# Fitting an antibody to a DUF2249 domain

This site on a DUF2249 domain-containing protein from Cuniculiplasma poses a mixed chemical problem: its helices expose hydrophobic side chains among lysines, while nearby loops offer acids and bare backbone. A binder must cover the former without stranding the polar groups.

Target: MIEEDYRYISCGGDPLTYLKSAFKAMKIELEPGQEGRMLFMMEKFPYDRNIFSSLANQNAMDITKFEEKDGELTIEMVRNQQN

Starting antibody Fv: VH: QVQLPESGPRLVKPSETLSLTCSVSGESISRRALEWTWIRQHPGKGLEWIGNIDYKGRPEYSPSLKTRLTISIDTSKNQFYLRLNSATAADTAVYYCARERVPSGSGTTFFLRDIVWGQGTTVTVSS VL: DIVMTQSPLSLPVTPGEPASISCRSSQSSPHPILQRLRDWYLQKPGQSPQLLIYLASNRFSGVPDRFSGSGSGTYFTLKISRVEAEDVGVYYCMQDFQDPPTFGQGTKVEIK

The predicted pose of the binder on its target:
Amino acid sequence: MIEEDYRYISCGGDPLTYLKSAFKAMKIELEPGQEGRMLFMMEKFPYDRNIFSSLANQNAMDITKFEEKDGELTIEMVRNQQN
Amino acid sequence: QVQLPESGPRLVKPSETLSLTCSVSGESISRRALEWTWIRQHPGKGLEWIGNIDYKGRPEYSPSLKTRLTISIDTSKNQFYLRLNSATAADTAVYYCARERVPSGSGTTFFLRDIVWGQGTTVTVSS
Amino acid sequence: DIVMTQSPLSLPVTPGEPASISCRSSQSSPHPILQRLRDWYLQKPGQSPQLLIYLASNRFSGVPDRFSGSGSGTYFTLKISRVEAEDVGVYYCMQDFQDPPTFGQGTKVEIK
């Protein structure tokens, strides 16, 4: 499992584009069928789960875990075998 | 300073293969968190994303071009390439290579829209 | 692919007057926030494209405040409140909410 920690980053005022690019970065690092994890601070990325799922799906990944705890967000995903 | 000069034949005959090279200087093409892109600009029309290749050598292709298109990378020469088979007049365009940064975690600061463009090279497909 | 349609395709302007360019996408995202993944670029003569507006309405660093972007759904607009001679070139809208990213045909702005 590849883990990327985005809890302490600066988004430059554009968290949505940053988040989309973070999913693209994870797609680049994962082999098909491999699992990844990303960590975020919820206050920097105040979006509904469906936004995260959409961005993952656009990058050939499916979300397998979406956990909110103590202001932190843990997302796990798998890269699809066909993409 | 990163520079991305494009090179290759300026005239290609119909049905032949259009081949371009992007030579990268000032930065290693094998660095993580980089994506290398081909974009073209048609006469009297707009820009078109052709495809990209990551530092691991995995390409992504525009669906409209995928069946004719190969993008490849040679880290030892610090170059990446465009090969478009079965050229037609519709492939006449200015071709640009570009480099984008993607985020890497671990507290790395990410500069939004950190894109470097080549100067562009004109390719004409005609008899 | 998402088709981006710009209007007008040619825009002769008098310096000091406002200008407006529209861009319509052939589809929208089912997620309203993602529909705002729209950029505007300017390609000045002899140059590569440069970013003006990102996320539909945010000016990129160094872009004068006479440029503004707005819109929702499938319809987005770039406005120049007072055109200057340095604003000539071809303006492109771009969507990035669905792969592949796609561009409008371009709007050529020139001084009449």

All structures and binding effects here are computed, not measured. Numbering is sequential along each chain. Antibody residues are marked heavy or light; unmarked residues belong to the target.

## The rim of the site

Step 1. Heavy G105 (CDR-H3) hydrogen-bonds to E4 through its backbone, and light Y54 (framework) rests on D14. What follows from heavy G105→Y with light Y54→L?

Result: The pair is predicted to impair binding. The tyrosine reaches I9, but the E4 bond disappears and the leucine only grazes T17. The loop may need glycine's flexibility.

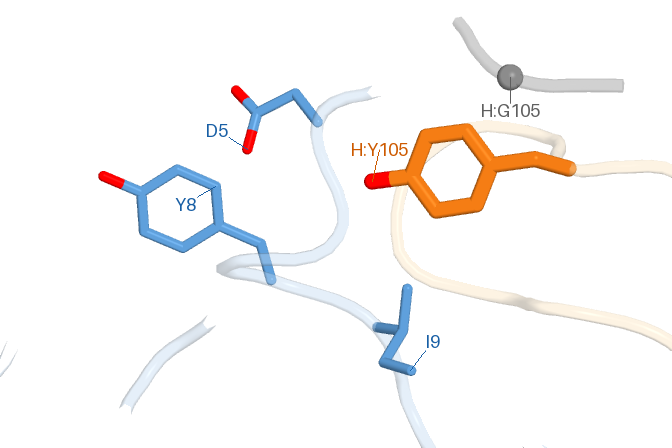
Heavy G105→Y near target D5, Y8 and I9, with the old side chain gray, the new orange and the target blue. The close-ups each come from a single predicted structure, whose polar contacts are dashed; some don't hold up in repeat predictions, and the text doesn't count them.

Step 2. In CDR-H2, heavy N52 grazes K24, while heavy R58 bonds to the I28 and L30 backbone and pairs with E31. Heavy S106 (CDR-H3) bonds backbone to backbone with D5. How do heavy N52→H, R58→P and S106→T fare?

Result: They score below the running best. The pose shifts, those bonds vanish, and heavy Y55 leaves I28 and E29. Proline may distort CDR-H2, though no swap is isolated.

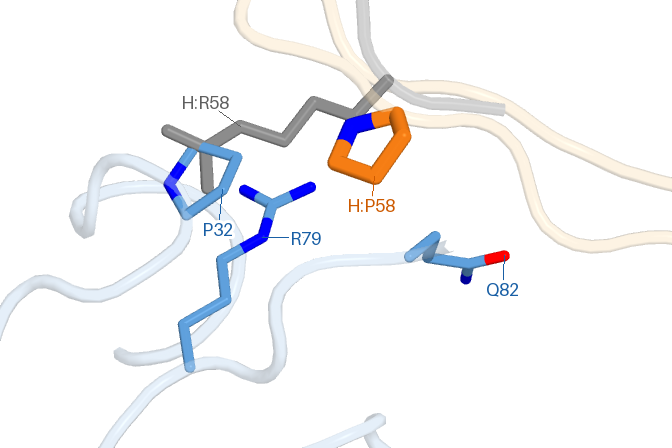
Heavy R58→P with target P32, R79 and Q82.

Step 3. In CDR-L1, light H31 lies against N50, I51 and S54, and light L34 against L16, I51 and L55. What about light H31→W with L34→D?

Result: This is predicted to be severely damaging, and no reliable pose emerges. Placing a charge in a hydrophobic patch is a plausible cause, as is tryptophan's bulk.

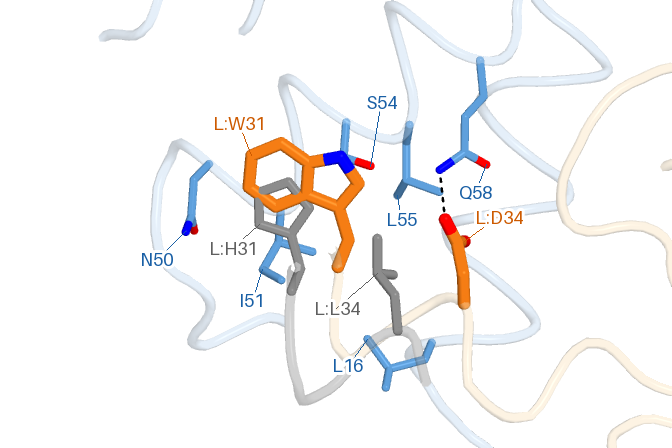
Light L34→D and H31→W with target L16, N50, I51, S54, L55 and Q58.

Step 4. In CDR-H3, heavy P103 nestles among Y6, Y18, S21 and A22, and heavy F110 brushes S10. What do heavy P103→Y and F110→D do?

Result: They are predicted to be tolerated, but are not kept. A backbone bond to S21 and an aspartate bond to S10 may offset the lost proline packing.

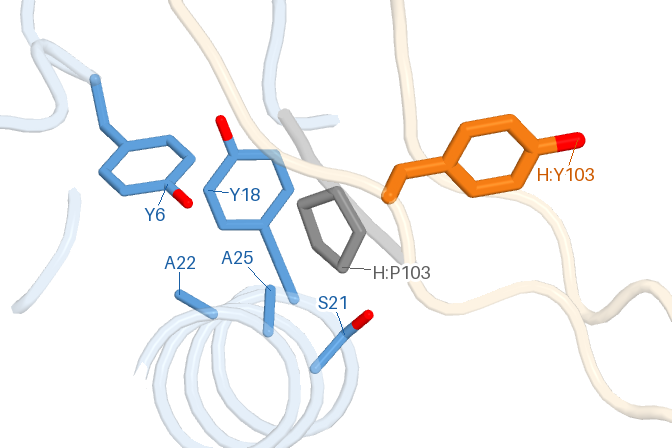
Heavy P103→Y with target Y6, Y18, S21, A22 and A25.

## The helical faces

Step 5. Heavy T108 (CDR-H3) skims I9 and Y18, and light H31 meets N50, I51 and S54. How does heavy T108→P with light H31→Y compare?

Result: The pair outperforms the start in silico and becomes the running best. Tyrosine keeps histidine's partners and proline makes no lasting contact, so contacts alone do not explain the gain.

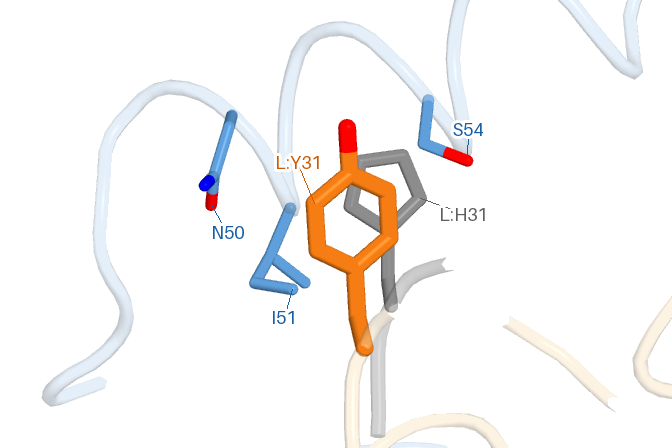
Light H31→Y with target N50, I51 and S54.

Step 6. Heavy E60 (CDR-H2) forms salt bridges with K24 and K27, and heavy R113 (CDR-H3) leans on T17. What happens with heavy E60→Q and R113→Y?

Result: The swaps are predicted to destabilize the complex. Glutamine retains only a hydrogen bond to K27, tyrosine loses T17, and heavy P103 loses packing. Removing the acid beside the lysines probably contributes.

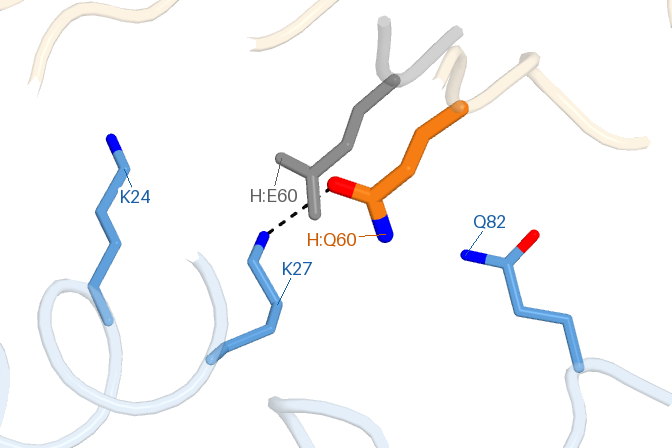
Heavy E60→Q with target K24, K27 and Q82.

Step 7. In CDR-H3, heavy V102 touches A25 and I28, and heavy L112 touches Y18. Light Q35 (CDR-L1) has no stable partner. What comes of heavy V102→L, heavy L112→V and light Q35→N?

Result: They are predicted to improve binding, and all are carried forward. Leucine spans S21, K24 and A25, while the other new residues make no lasting contact. Its longer reach may help, as may a new backbone bond from heavy T109 to S10.

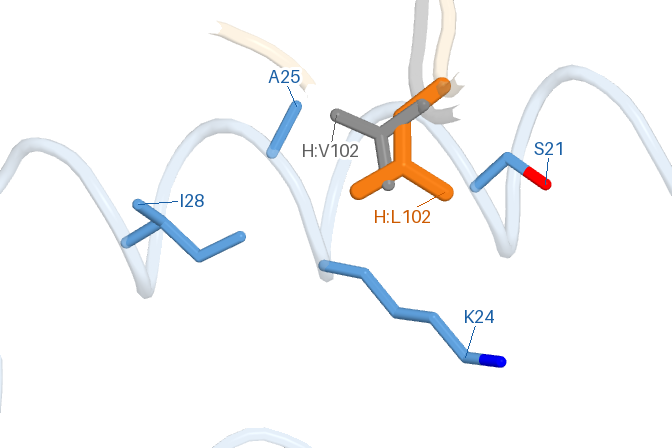
Heavy V102→L with target S21, K24, A25 and I28.

Step 8. Heavy K56 (CDR-H2) bonds to the I28 and E29 backbone and pairs with E31, while light L34 covers I51 and L55. How do heavy K56→V and light L34→S fare?

Result: They score far below the running best. Valine loses the lysine's contacts, and serine merely brushes L16 and I51. Either the lost charge pairing or the lost hydrophobic cover could be responsible.

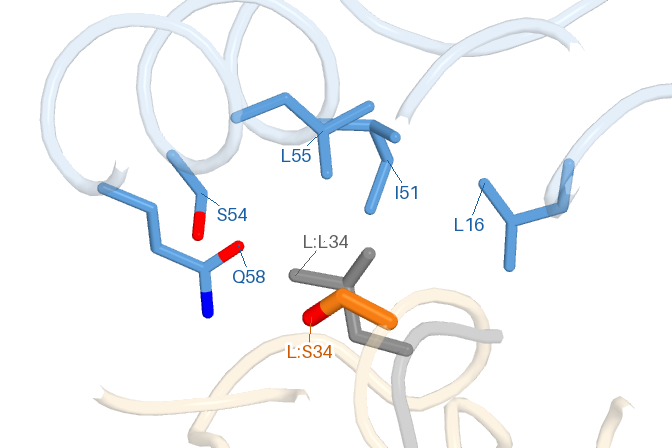
Light L34→S with target L16, I51, S54, L55 and Q58.

## Around CDR-H3

Step 9. Heavy F110 lies on S10 and G12. Heavy F111 touches Y18 and bonds to the S10 backbone, and light Y54 meets D14. What about heavy F110→Q, heavy F111→Y and light Y54→W?

Result: The design scores level with the running best, which stays. Glutamine holds S10, tyrosine adds a bond to S21, and tryptophan moves to T17. Heavy R32 loses its salt bridge to E29, so gains and losses may cancel.

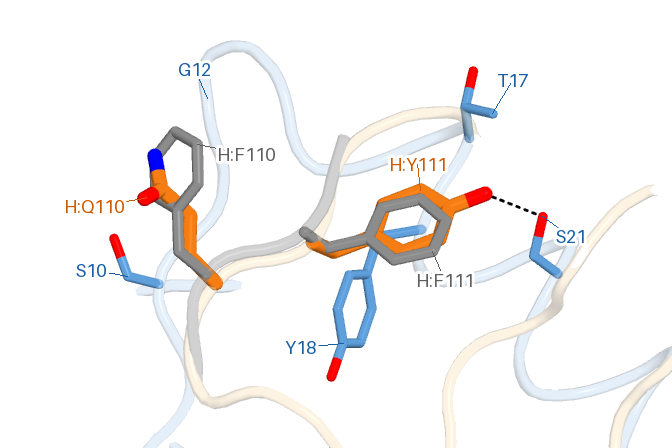
Heavy F111→Y and F110→Q with target S10, G12, T17, Y18 and S21.

Step 10. Heavy P103 contacts Y18, S21 and A22, heavy S104 skims E4 and Y6, and light L34 covers I51 and L55. What follows from heavy P103→N, heavy S104→I and light L34→N?

Result: Together they are predicted to impair binding sharply. Heavy N103 bonds to S21 through its backbone, isoleucine reaches A25, and light N34 bonds to S54 and Q58. These polar bonds seem a poor substitute for leucine's hydrophobic packing.

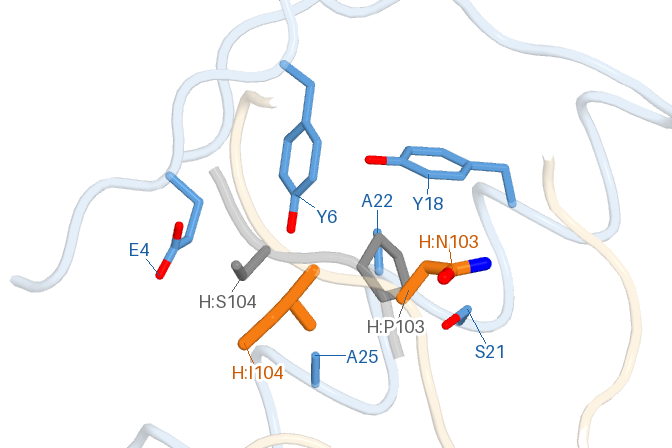
Heavy P103→N and S104→I with target E4, Y6, Y18, S21, A22 and A25.

Step 11. Heavy Y55 (CDR-H2) lies against I28 and hydrogen-bonds to E29, while heavy F110 and F111 line S10, G12 and Y18. How do heavy Y55→E, F110→K and F111→V compare?

Result: They underperform by a wide margin in silico. Glutamate sits near E29 and likely repels it. Lysine scarcely reaches the loop, and valine keeps Y18 but loses the S10 bond.

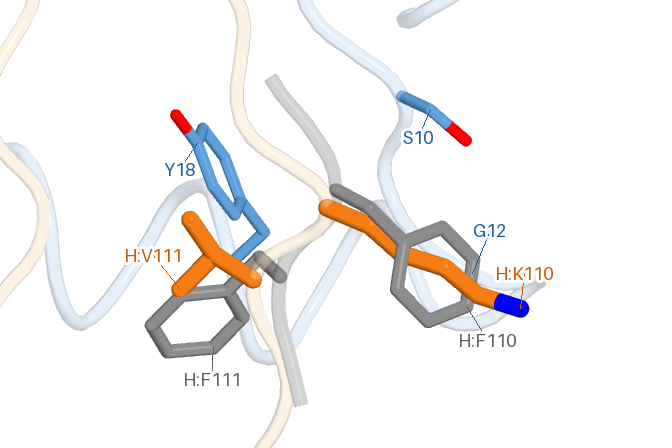
Heavy F111→V and F110→K with target S10, G12 and Y18.

## The light-chain surface and heavy-chain loops

Step 12. Light Y31 touches N50 and I51, light Y54 touches D14, and the backbone of light F97 (CDR-L3) bonds to Q58. What do light Y31→T, Y54→G and F97→V do?

Result: They are predicted to be tolerated, and the running best stands. Threonine keeps I51, glycine loses D14, and valine preserves the Q58 bond. These rings appear dispensable here.

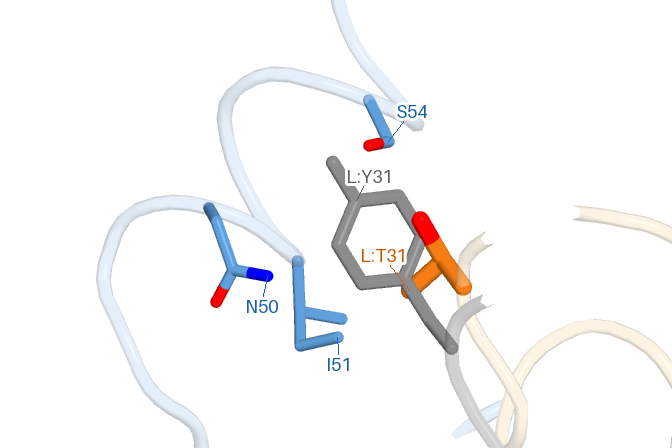
Light Y31→T with target N50, I51 and S54.

Step 13. Heavy G105 bonds to E4, light L34 covers I51 and L55, and light L55 (CDR-L2) touches L16. What about heavy G105→F, light L34→W and light L55→V?

Result: The swaps are predicted to destabilize the complex. Phenylalanine spreads over E4, Y6, A25 and E29, tryptophan adds S54, and valine shifts to D14. The added packing may not repay the lost backbone bonds to E4 and Q58.

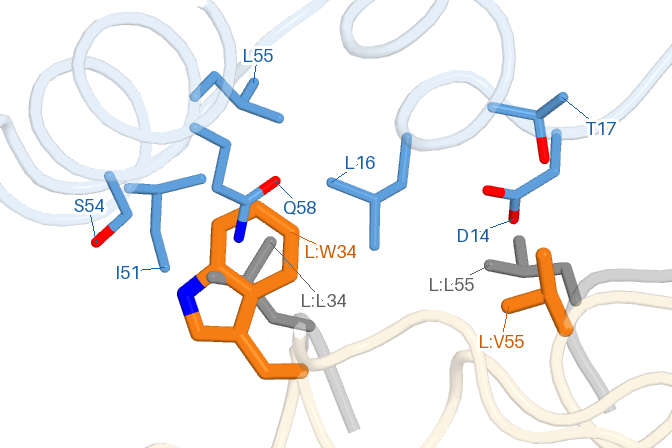
Light L34→W and L55→V with target D14, L16, T17, I51, S54, L55 and Q58.

Step 14. Heavy R58 engages I28, L30 and E31 but lies near the like-charged R79. Heavy P103 touches Y18, S21 and A22. How do heavy R58→G and P103→A fare?

Result: Predicted binding is about unchanged, and neither is kept. Alanine retains proline's partners and adds a backbone bond to S21. Glycine forfeits arginine's bonds, perhaps offset by relieving repulsion from R79.

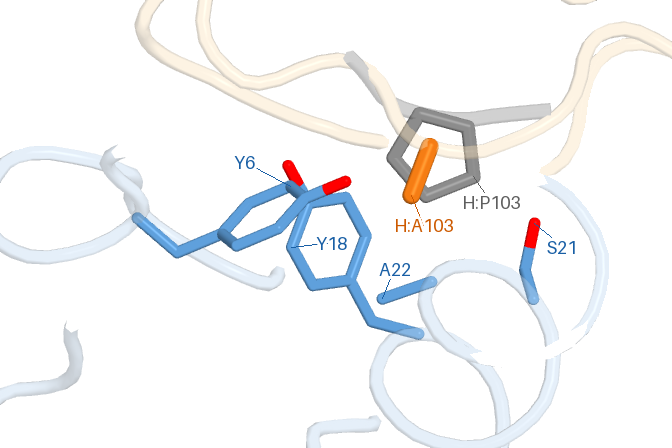
Heavy P103→A with target Y6, Y18, S21 and A22.

Step 15. Heavy S104 skims E4 and Y6, heavy F111 meets S10 and Y18, and light L37 (CDR-L1) rests on L16 and K20. What comes of heavy S104→T, heavy F111→Q and light L37→F?

Result: The set is predicted to stabilize the complex and is kept. Threonine stays peripheral, glutamine bonds to the G12 backbone, and phenylalanine retains L16 and K20. Heavy F110 gains backbone bonds to S10 and G12, suggesting a better fit along that loop, though no swap is isolated.

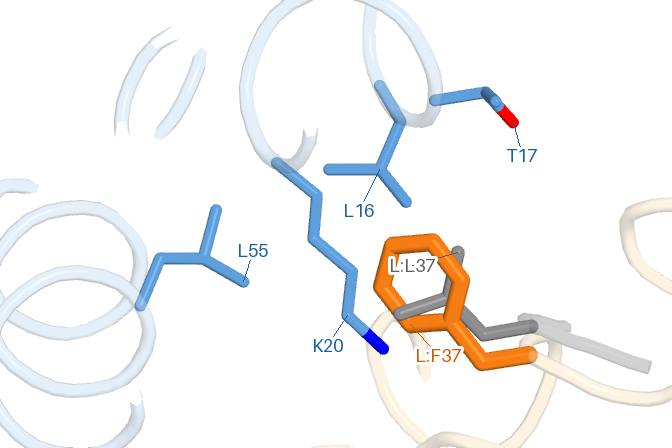
Light L37→F with target L16, T17, K20 and L55.

## What the target wants

The overall best combines steps 5, 7 and 15 and is predicted to bind far better than the start.

Final design: VH: QVQLPESGPRLVKPSETLSLTCSVSGESISRRALEWTWIRQHPGKGLEWIGNIDYKGRPEYSPSLKTRLTISIDTSKNQFYLRLNSATAADTAVYYCARERLPTGSGPTFQVRDIVWGQGTTVTVSS VL: DIVMTQSPLSLPVTPGEPASISCRSSQSSPYPILNRFRDWYLQKPGQSPQLLIYLASNRFSGVPDRFSGSGSGTYFTLKISRVEAEDVGVYYCMQDFQDPPTFGQGTKVEIK

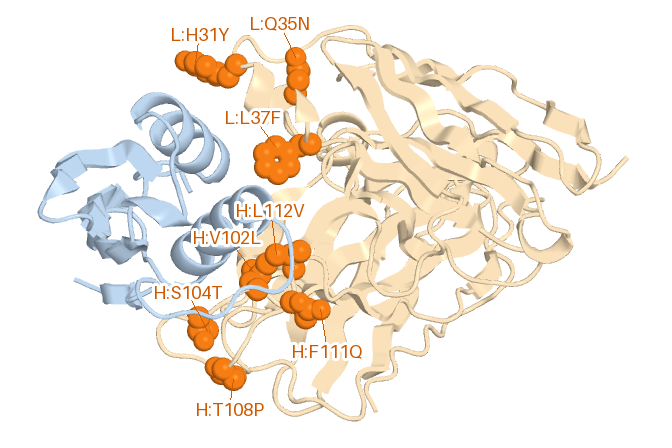
The final complex, with the target pale blue, the binder pale orange and changed side chains as orange spheres.

Because swaps came in groups, single-position preferences are inferences. The predictions favor hydrophobic cover for L16, I51 and L55, supplied by light I33, L34 and F37. They also favor heavy L102 against the helix around A25, and backbone bonds from heavy 110–112 to S10 and G12.

At the charged rim, they favor heavy Y55 and K56 beside E29 and E31, an acid at heavy 60 facing K27, and glycine at heavy 105 beside E4. Heavy 58, 103 and 110 and light 31, 54 and 97 accept some substitutions.

The predictions argue against polar residues or tryptophan at light 34, aromatic rings at heavy 105, and an acid facing E29.